The surface that the binder covered on 50S ribosomal protein L13 ran from the target's N-terminus, across a patch of β-strands, to a loop bearing aromatic and charged side chains. The binder, a 90-residue miniprotein, met it mainly with its third helix. All structures here were computer models of the two proteins together, and all outcomes were predictions drawn from them, not measurements.

Target sequence: MTIIKTHTGTVITKDGPQVKKLHQTVRMWVVGKNEFYHKGTGRRHFAENTRRRLLLDTIKPIGVKHV

Starting binder sequence: FAFLKAIFDSPSSMDNVKLIERGVKIEAKMYRNSPEFRRFVARKVSQTYEHIEALKELLNMAKSKKDKKDIKKNIRKARKVLRLLKKVLH

The predicted pose of the binder on its target:
Amino acid sequence: MTIIKTHTGTVITKDGPQVKKLHQTVRMWVVGKNEFYHKGTGRRHFAENTRRRLLLDTIKPIGVKHV
Amino acid sequence: FAFLKAIFDSPSSMDNVKLIERGVKIEAKMYRNSPEFRRFVARKVSQTYEHIEALKELLNMAKSKKDKKDIKKNIRKARKVLRLLKKVLH
């Protein structure tokens, strides 16, 4: 998927914390086609458990160069 | 209804409509009158609506023909899942 990533954030995965590139919709932080995290809670969309989470405190904009 | 829970907890949940359809067939037969199961299905209906809205936003953001095609395919899959889940609640 070639949608421009605007942020980075740390996602808790089965293999531990990983930094991922993000873009967003109104309600979600988006990593990939089936990897959506709610902006309010960081919980993975559809998941009934909390094992996979986006850590909202770690989200930072990707730097923008001056033109 | 552990099967549907496991499916929807999976990263590939929306990719395999047939797996969801099979899980619905099995577990609706066993649990259709369970209030807990019906609440779970209703929750998944709501979550599927939200997923479709997010995909529509992504479709508006996508610039390449390939990305637009992939997002439209995912919307079609999610709409099929939505129909399957709503049928359980009838």

Each variant was built on and compared with the parent, the best design up to that point.

The first variant combined p.Gln47Tyr and p.Asn74Ser. Binder Gln47, in helix 3, had packed against target His45 and Phe46 and made a backbone hydrogen bond to His45, while Asn74 only grazed target Lys33. The predicted binding verdict was strongly unfavorable. No reliable complex emerged; a bulky tyrosine may have fitted poorly against the target loop, although the paired change prevented firm blame.

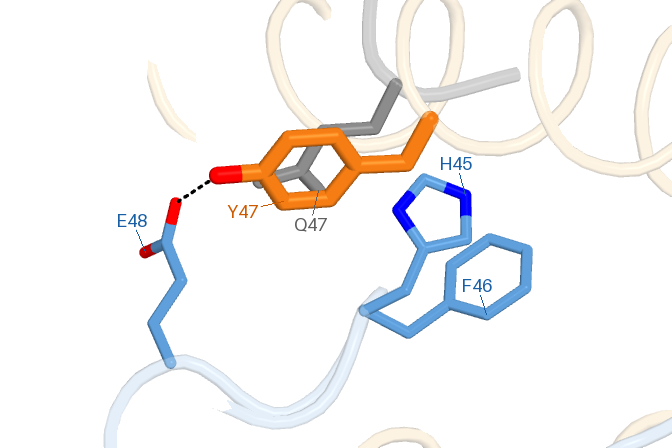
The p.Gln47Tyr change beside target His45, Phe46 and Glu48, with the old side chain in gray, the new one in orange and target residues in blue. Here and below, any dashes link polar atoms that lie close in one sampled model; the text follows the consensus of the predictions, so the two can differ.

The changes p.Glu50Leu and p.Glu57Leu replaced acidic residues in helix 3. Glu50 had formed a salt bridge with target Arg27 and packed on His45; Glu57 had lain against target Thr25 and Val26, hydrogen bonding to the Val26 backbone. Predicted binding trailed that of the parent. Leu50 rested on target Arg27 and His45, and Leu57 on Thr25 alone. Hydrophobic packing apparently did not repay the lost polar interactions.

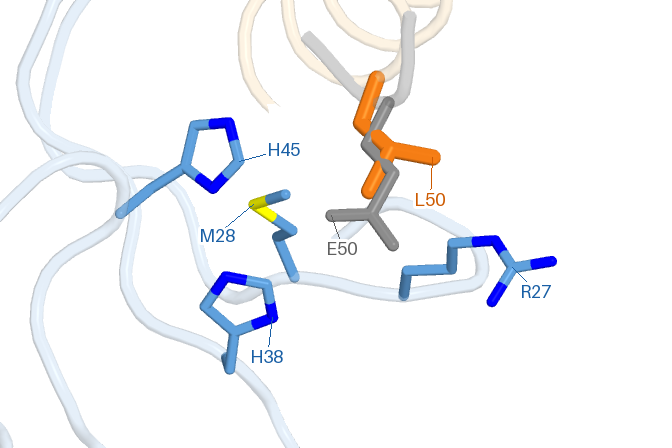
The p.Glu50Leu change with target Arg27, Met28, His38 and His45.

Next came p.Asp15Glu with p.Lys44Gln. Binder Asp15, in a loop, had paired with target Lys33 and hydrogen bonded to Asn34. Lys44, in helix 3, had bridged to target Glu48 and hydrogen bonded to the Phe46 backbone. The changes left a weaker predicted binder. Glu15 preserved its predecessor's interactions, but Gln44 merely brushed target Phe46, and binder Phe8 lost that ring. Removal of the lysine's positive charge was the likelier cause.

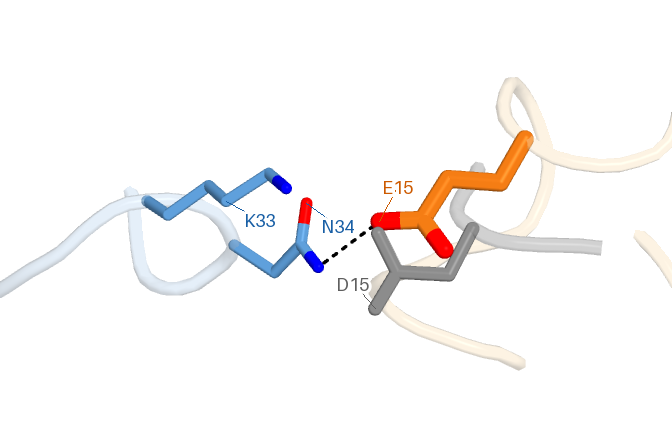
The p.Asp15Glu change with target Lys33 and Asn34.

In the variant carrying p.Met14Leu and p.Gln47His, both original residues had packed on target Phe46, with Gln47 also holding His45. The computed verdict was unfavorable. Leu14 still met target Phe46, and His47 kept the glutamine's contacts while adding a hydrogen bond to target Glu48. The contacts did not explain the decline.

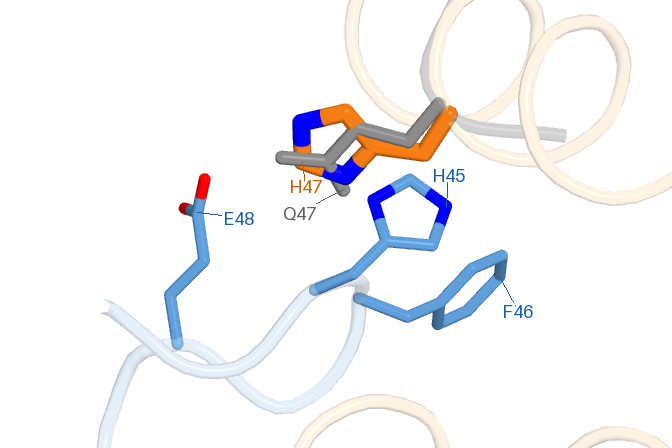
The p.Gln47His change with target His45, Phe46 and Glu48.

Another variant joined p.Phe40Leu to p.Gln47Glu. Binder Phe40, in helix 3, had rested on target Glu48, and Gln47 on His45 and Phe46. Modeled binding surpassed that of the parent, and both changes were carried forward. Leu40 still packed on target Glu48, which binder Lys5 now reached too. Glu47, nearly identical in shape to glutamine, retained its contacts but put a negative charge near target Glu48. Neighboring binder Arg43 and Lys44 may have offset that repulsion, though neither change could be credited alone.

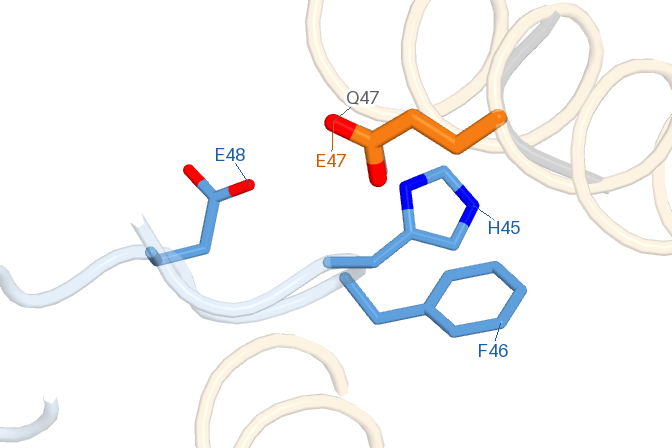
The p.Gln47Glu change with target His45, Phe46 and Glu48.

The pair p.Met14Ile and p.Glu57Asn altered binder residues that had touched target Phe46 and the Thr25–Val26 segment, respectively. It left a much weaker predicted binder. Ile14 stayed on target Phe46, but Asn57 reached only Thr25, probably being too short for the Val26 backbone hydrogen bond. Binder Asp15 also lost its salt bridge to target Lys33, perhaps because the β-branched isoleucine disturbed their shared loop.

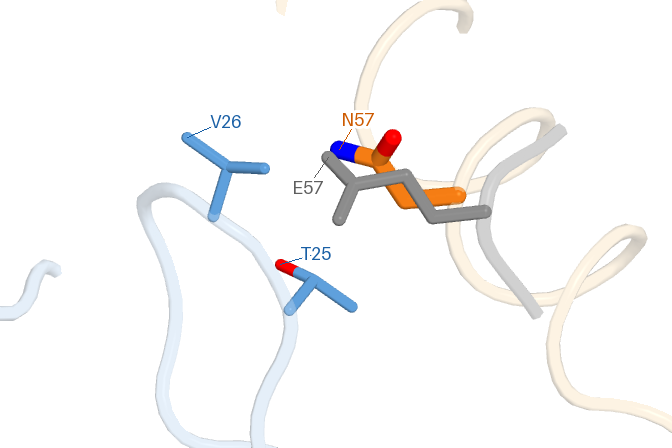
The p.Glu57Asn change with target Thr25 and Val26.

The change p.Asp9Gln was tried with the reversion p.Glu47Gln. Binder Asp9, in helix 1, had hydrogen bonded to target Asn49 and the Glu48 backbone, while Glu47 lay on His45 and Phe46. The predicted verdict was strongly unfavorable, and the binder could not be placed with confidence. Because Gln47 had been compatible with the starting complex, suspicion fell mainly on losing the short aspartate, a good acceptor for backbone hydrogen bonds.

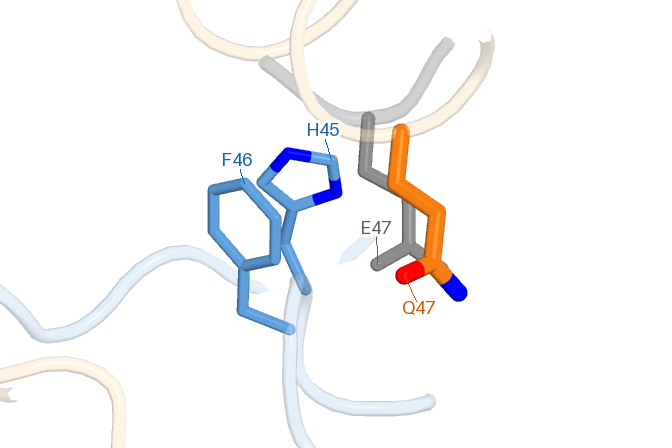
The p.Glu47Gln change with target His45 and Phe46.

Then p.Pro11Leu was combined with p.Arg43Lys. In the parent, the backbone of binder loop residue Pro11 had hydrogen bonded to target Asn34, and binder Arg43 had formed a salt bridge with target Glu48. Predicted binding fell far behind the parent's. Lys43 maintained the bridge, but Leu11 found no stable contact, and binder Asp9 lost its bond to target Asn49. Proline's rigidity may have held this stretch in shape.

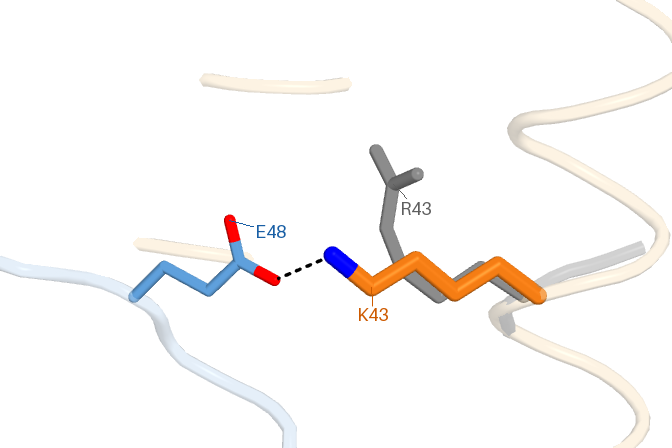
The p.Arg43Lys change with target Glu48.

The changes p.Pro11Glu and p.Met14Leu both fell in that binder loop, where Pro11 had met target Asn34 and Met14 had met Phe46. They left a much weaker predicted binder. Glu11 packed on target Arg44, Thr50 and Arg52, forming a salt bridge with Arg52. Leu14 remained on target Phe46, but binder His51 lost it. A new ion pair seemingly could not compensate for altering the loop.

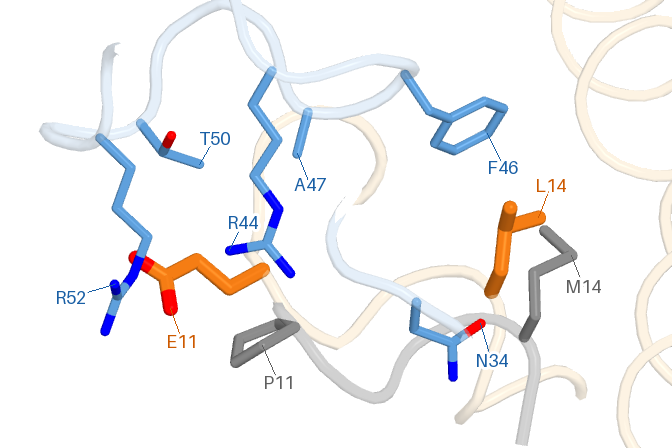
The p.Pro11Glu and p.Met14Leu changes with target Asn34, Arg44, Phe46, Ala47, Thr50 and Arg52.

In another variant, p.Glu57Leu accompanied p.Ile71Val. Binder Glu57 had held target Thr25 and Val26, and Ile71, in helix 4, had packed on target Met1. The computed verdict was strongly unfavorable, with no dependable binding arrangement. As with the earlier replacements at position 57, losing the backbone hydrogen bond was a plausible cause, and the smaller valine may have loosened packing further.

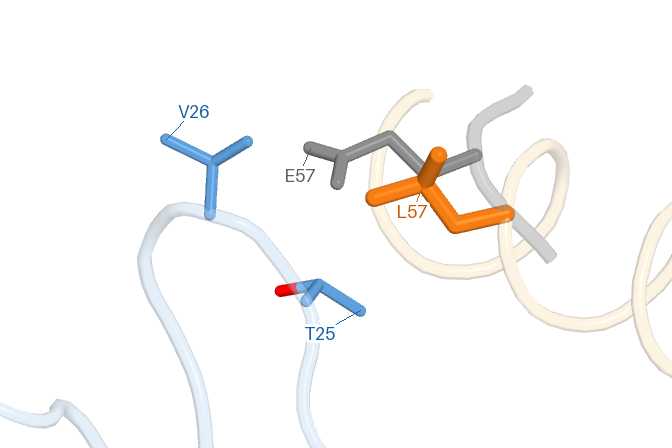
The p.Glu57Leu change with target Thr25 and Val26.

The changes p.Lys44Glu and p.Glu47Ala lay a helical turn apart. Binder Lys44 had engaged target Glu48 and the Phe46 backbone, and Glu47 had covered His45 and Phe46. Expected binding trailed the parent's by a wide margin. The model settled on no convincing complex. Charge reversal probably turned attraction to target Glu48 into repulsion, while alanine offered little surface to the aromatic rings.

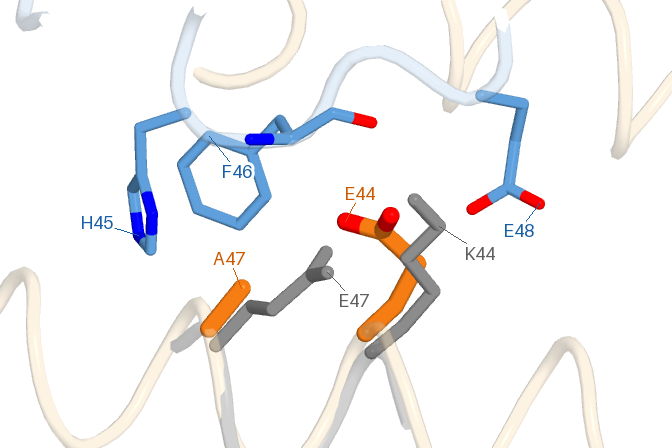
The p.Glu47Ala and p.Lys44Glu changes, with the variant laid onto the parent's pose beside target His45, Phe46 and Glu48.

Near the target's N-terminus, p.Met61Val was paired with p.Asp67Glu. Binder Met61 had packed on target Ile3, while Asp67 had touched Met1 and hydrogen bonded to Thr2. The changes left an about equally good predicted binder, and the parent was retained. Val61 only skimmed target His23, but the longer Glu67 packed on target Ile3 and hydrogen bonded to its backbone, possibly balancing the loss.

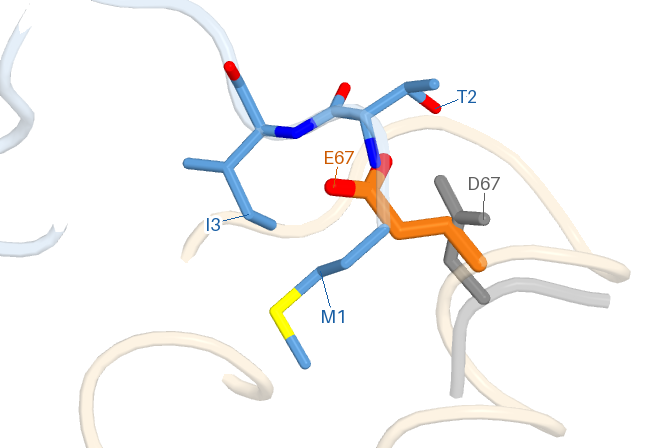
The p.Asp67Glu change with target Met1, Thr2 and Ile3.

The next variant carried p.Glu50Gln and p.Ala62Glu. Binder Glu50 had engaged target Arg27 and His45, whereas Ala62, in the loop after helix 3, had scarcely reached target Ile3. The predicted verdict was favorable, and this variant became the parent. Gln50 gave up the salt bridge, only brushing target Met28, His38 and His45. Glu62 packed on target Thr2 and Ile3 and hydrogen bonded to Thr2, including its backbone, which binder Asp67 released. This new attachment plausibly drove the gain, although it was never tested alone.

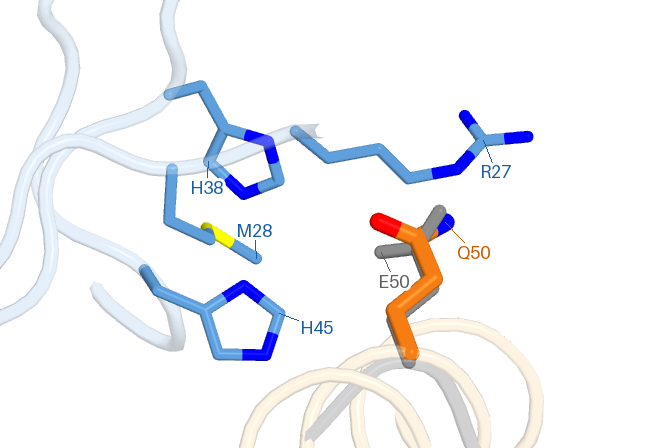
The p.Glu50Gln change with target Arg27, Met28, His38 and His45.

The changes p.Ala54Ser and p.Leu58Met lay on the nonpolar face of helix 3. Both original residues had packed on target Phe36, and Leu58 also on Ile3 and Thr25. Modeled binding ranked far below the parent's, and no trustworthy complex resulted. A hydroxyl may have been costly to bury against the ring, or methionine may have matched the patch less well than leucine.

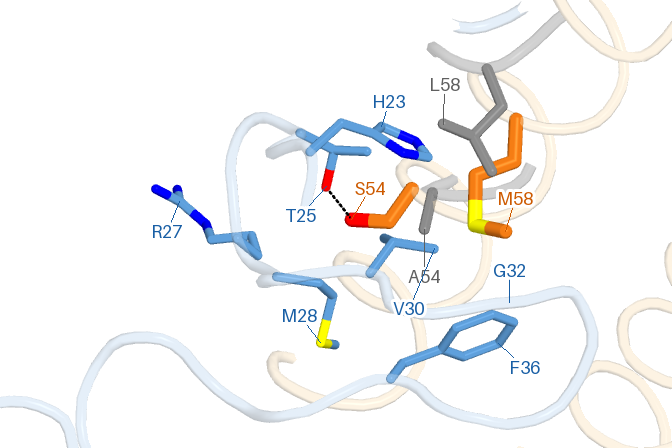
The p.Leu58Met and p.Ala54Ser changes with target His23, Thr25, Arg27, Met28, Val30, Gly32 and Phe36.

Next, p.His51Phe was joined to p.Lys63Asp. Binder His51 had sat among target Phe36, His45 and Phe46, while loop residue Lys63 lightly touched target Thr2. The pair left a much weaker predicted binder. Phe51 packed on target Met28, Phe36 and His45 but not Phe46, and Asp63 made no lasting contact. Binder Lys5 and Leu40 also lost target Glu48, suggesting that the larger ring might have shifted the interface.

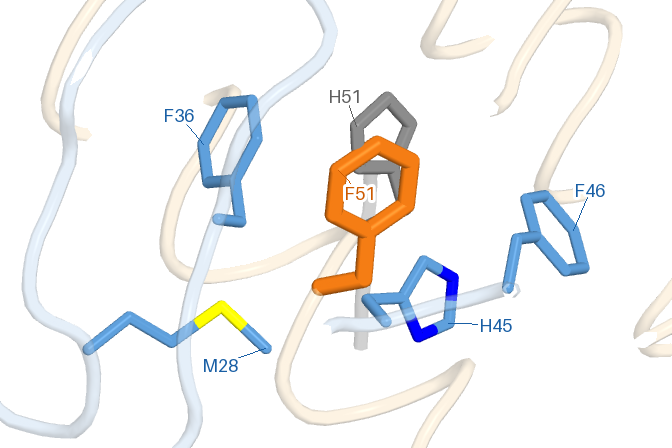
The p.His51Phe change with target Met28, Phe36, His45 and Phe46.

The changes p.Asp9Val and p.Leu40Pro replaced binder residues that had both packed on target Glu48; Asp9 had also hydrogen bonded to its backbone and to Asn49. The computed verdict was strongly unfavorable. Val9 only grazed target Phe46 and Ala47, Pro40 had no steady partner, and binder Lys44 lost its bond to the target Phe46 backbone. Valine's side chain could not hydrogen bond, and proline probably distorted helix 3.

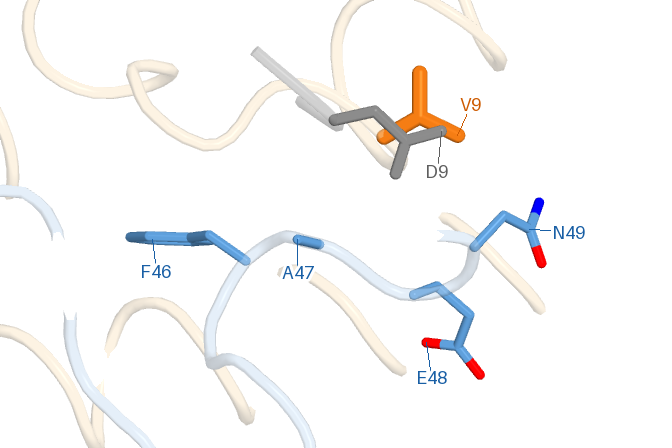
The p.Asp9Val change with target Phe46, Ala47, Glu48 and Asn49.

The change p.Thr48Leu came with p.Leu58Ile. Binder Thr48 had made slight contact with target Phe46, and Leu58 had packed on target Ile3, Thr25 and Phe36. Predicted binding lagged far behind the parent's, with no credible placement of the binder. Together with the methionine variant, this suggested that leucine's shape mattered at position 58, though added bulk at position 48 could also have been responsible.

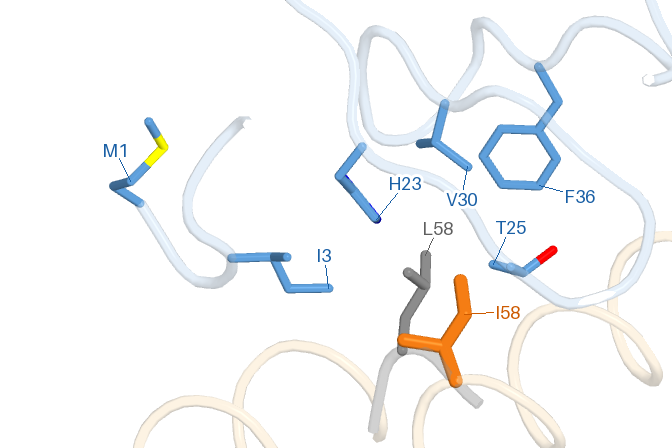
The p.Leu58Ile change with target Met1, Ile3, His23, Thr25, Val30 and Phe36.

The pair p.Gln50Arg and p.Asp67Glu altered lightly engaged binder residues: Gln50 had brushed target Met28, His38 and His45, and Asp67 target Met1 and Thr2. It left a much weaker predicted binder, for which no reliable complex was found. Glu67 had been tolerated in an earlier background, so the likelier problem was a long, positive arginine near target Arg27.

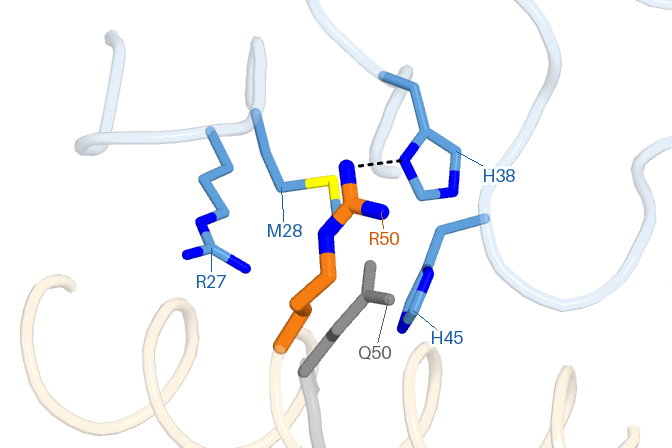
The p.Gln50Arg change with target Arg27, Met28, His38 and His45.

The best design overall thus carried p.Phe40Leu, p.Gln47Glu, p.Glu50Gln and p.Ala62Glu. It was predicted to bind better than the starting design, with a confidently modeled interface.

Final binder sequence: FAFLKAIFDSPSSMDNVKLIERGVKIEAKMYRNSPEFRRLVARKVSETYQHIEALKELLNMEKSKKDKKDIKKNIRKARKVLRLLKKVLH

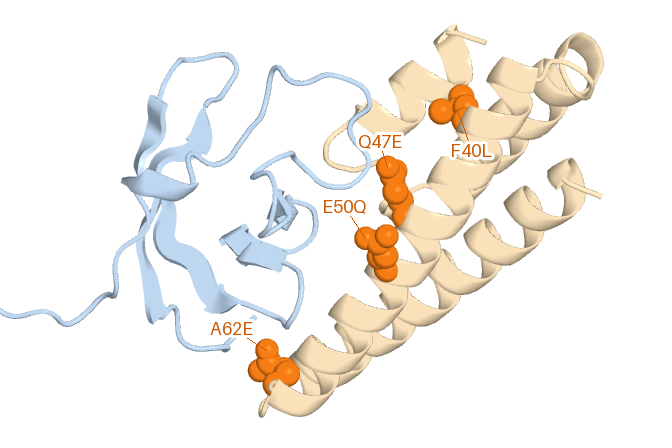
The whole final complex, with the target in pale blue, the binder in pale orange and side chains that differ from the start as orange spheres.

Since every change came with a partner, preferences at single positions remained inferences. Around target Glu48 and Asn49, the predictions favored a short hydrogen-bond acceptor at binder position 9, positive side chains at 43 and 44, and leucine at 40. Target His45 and Phe46 were best covered by binder Phe8, Met14, Glu47 and His51, with Pro11 retained in the loop and Asp15 facing target Lys33 and Asn34. Target Phe36 suited a small nonpolar residue at binder position 54 and leucine at 58. Further along, the models favored glutamates at 57 and 62, long enough to reach the backbones of target Val26 and Thr2, and neutral, polar glutamine at 50.

The predictions argued against aromatic rings at binder position 47, positive charge at 50, loss of positive charge at 44, proline within helix 3, and replacement of Pro11 or Leu58. Above all, they favored keeping the side chains that hydrogen bonded to the target's backbone over exchanging them for hydrophobic ones.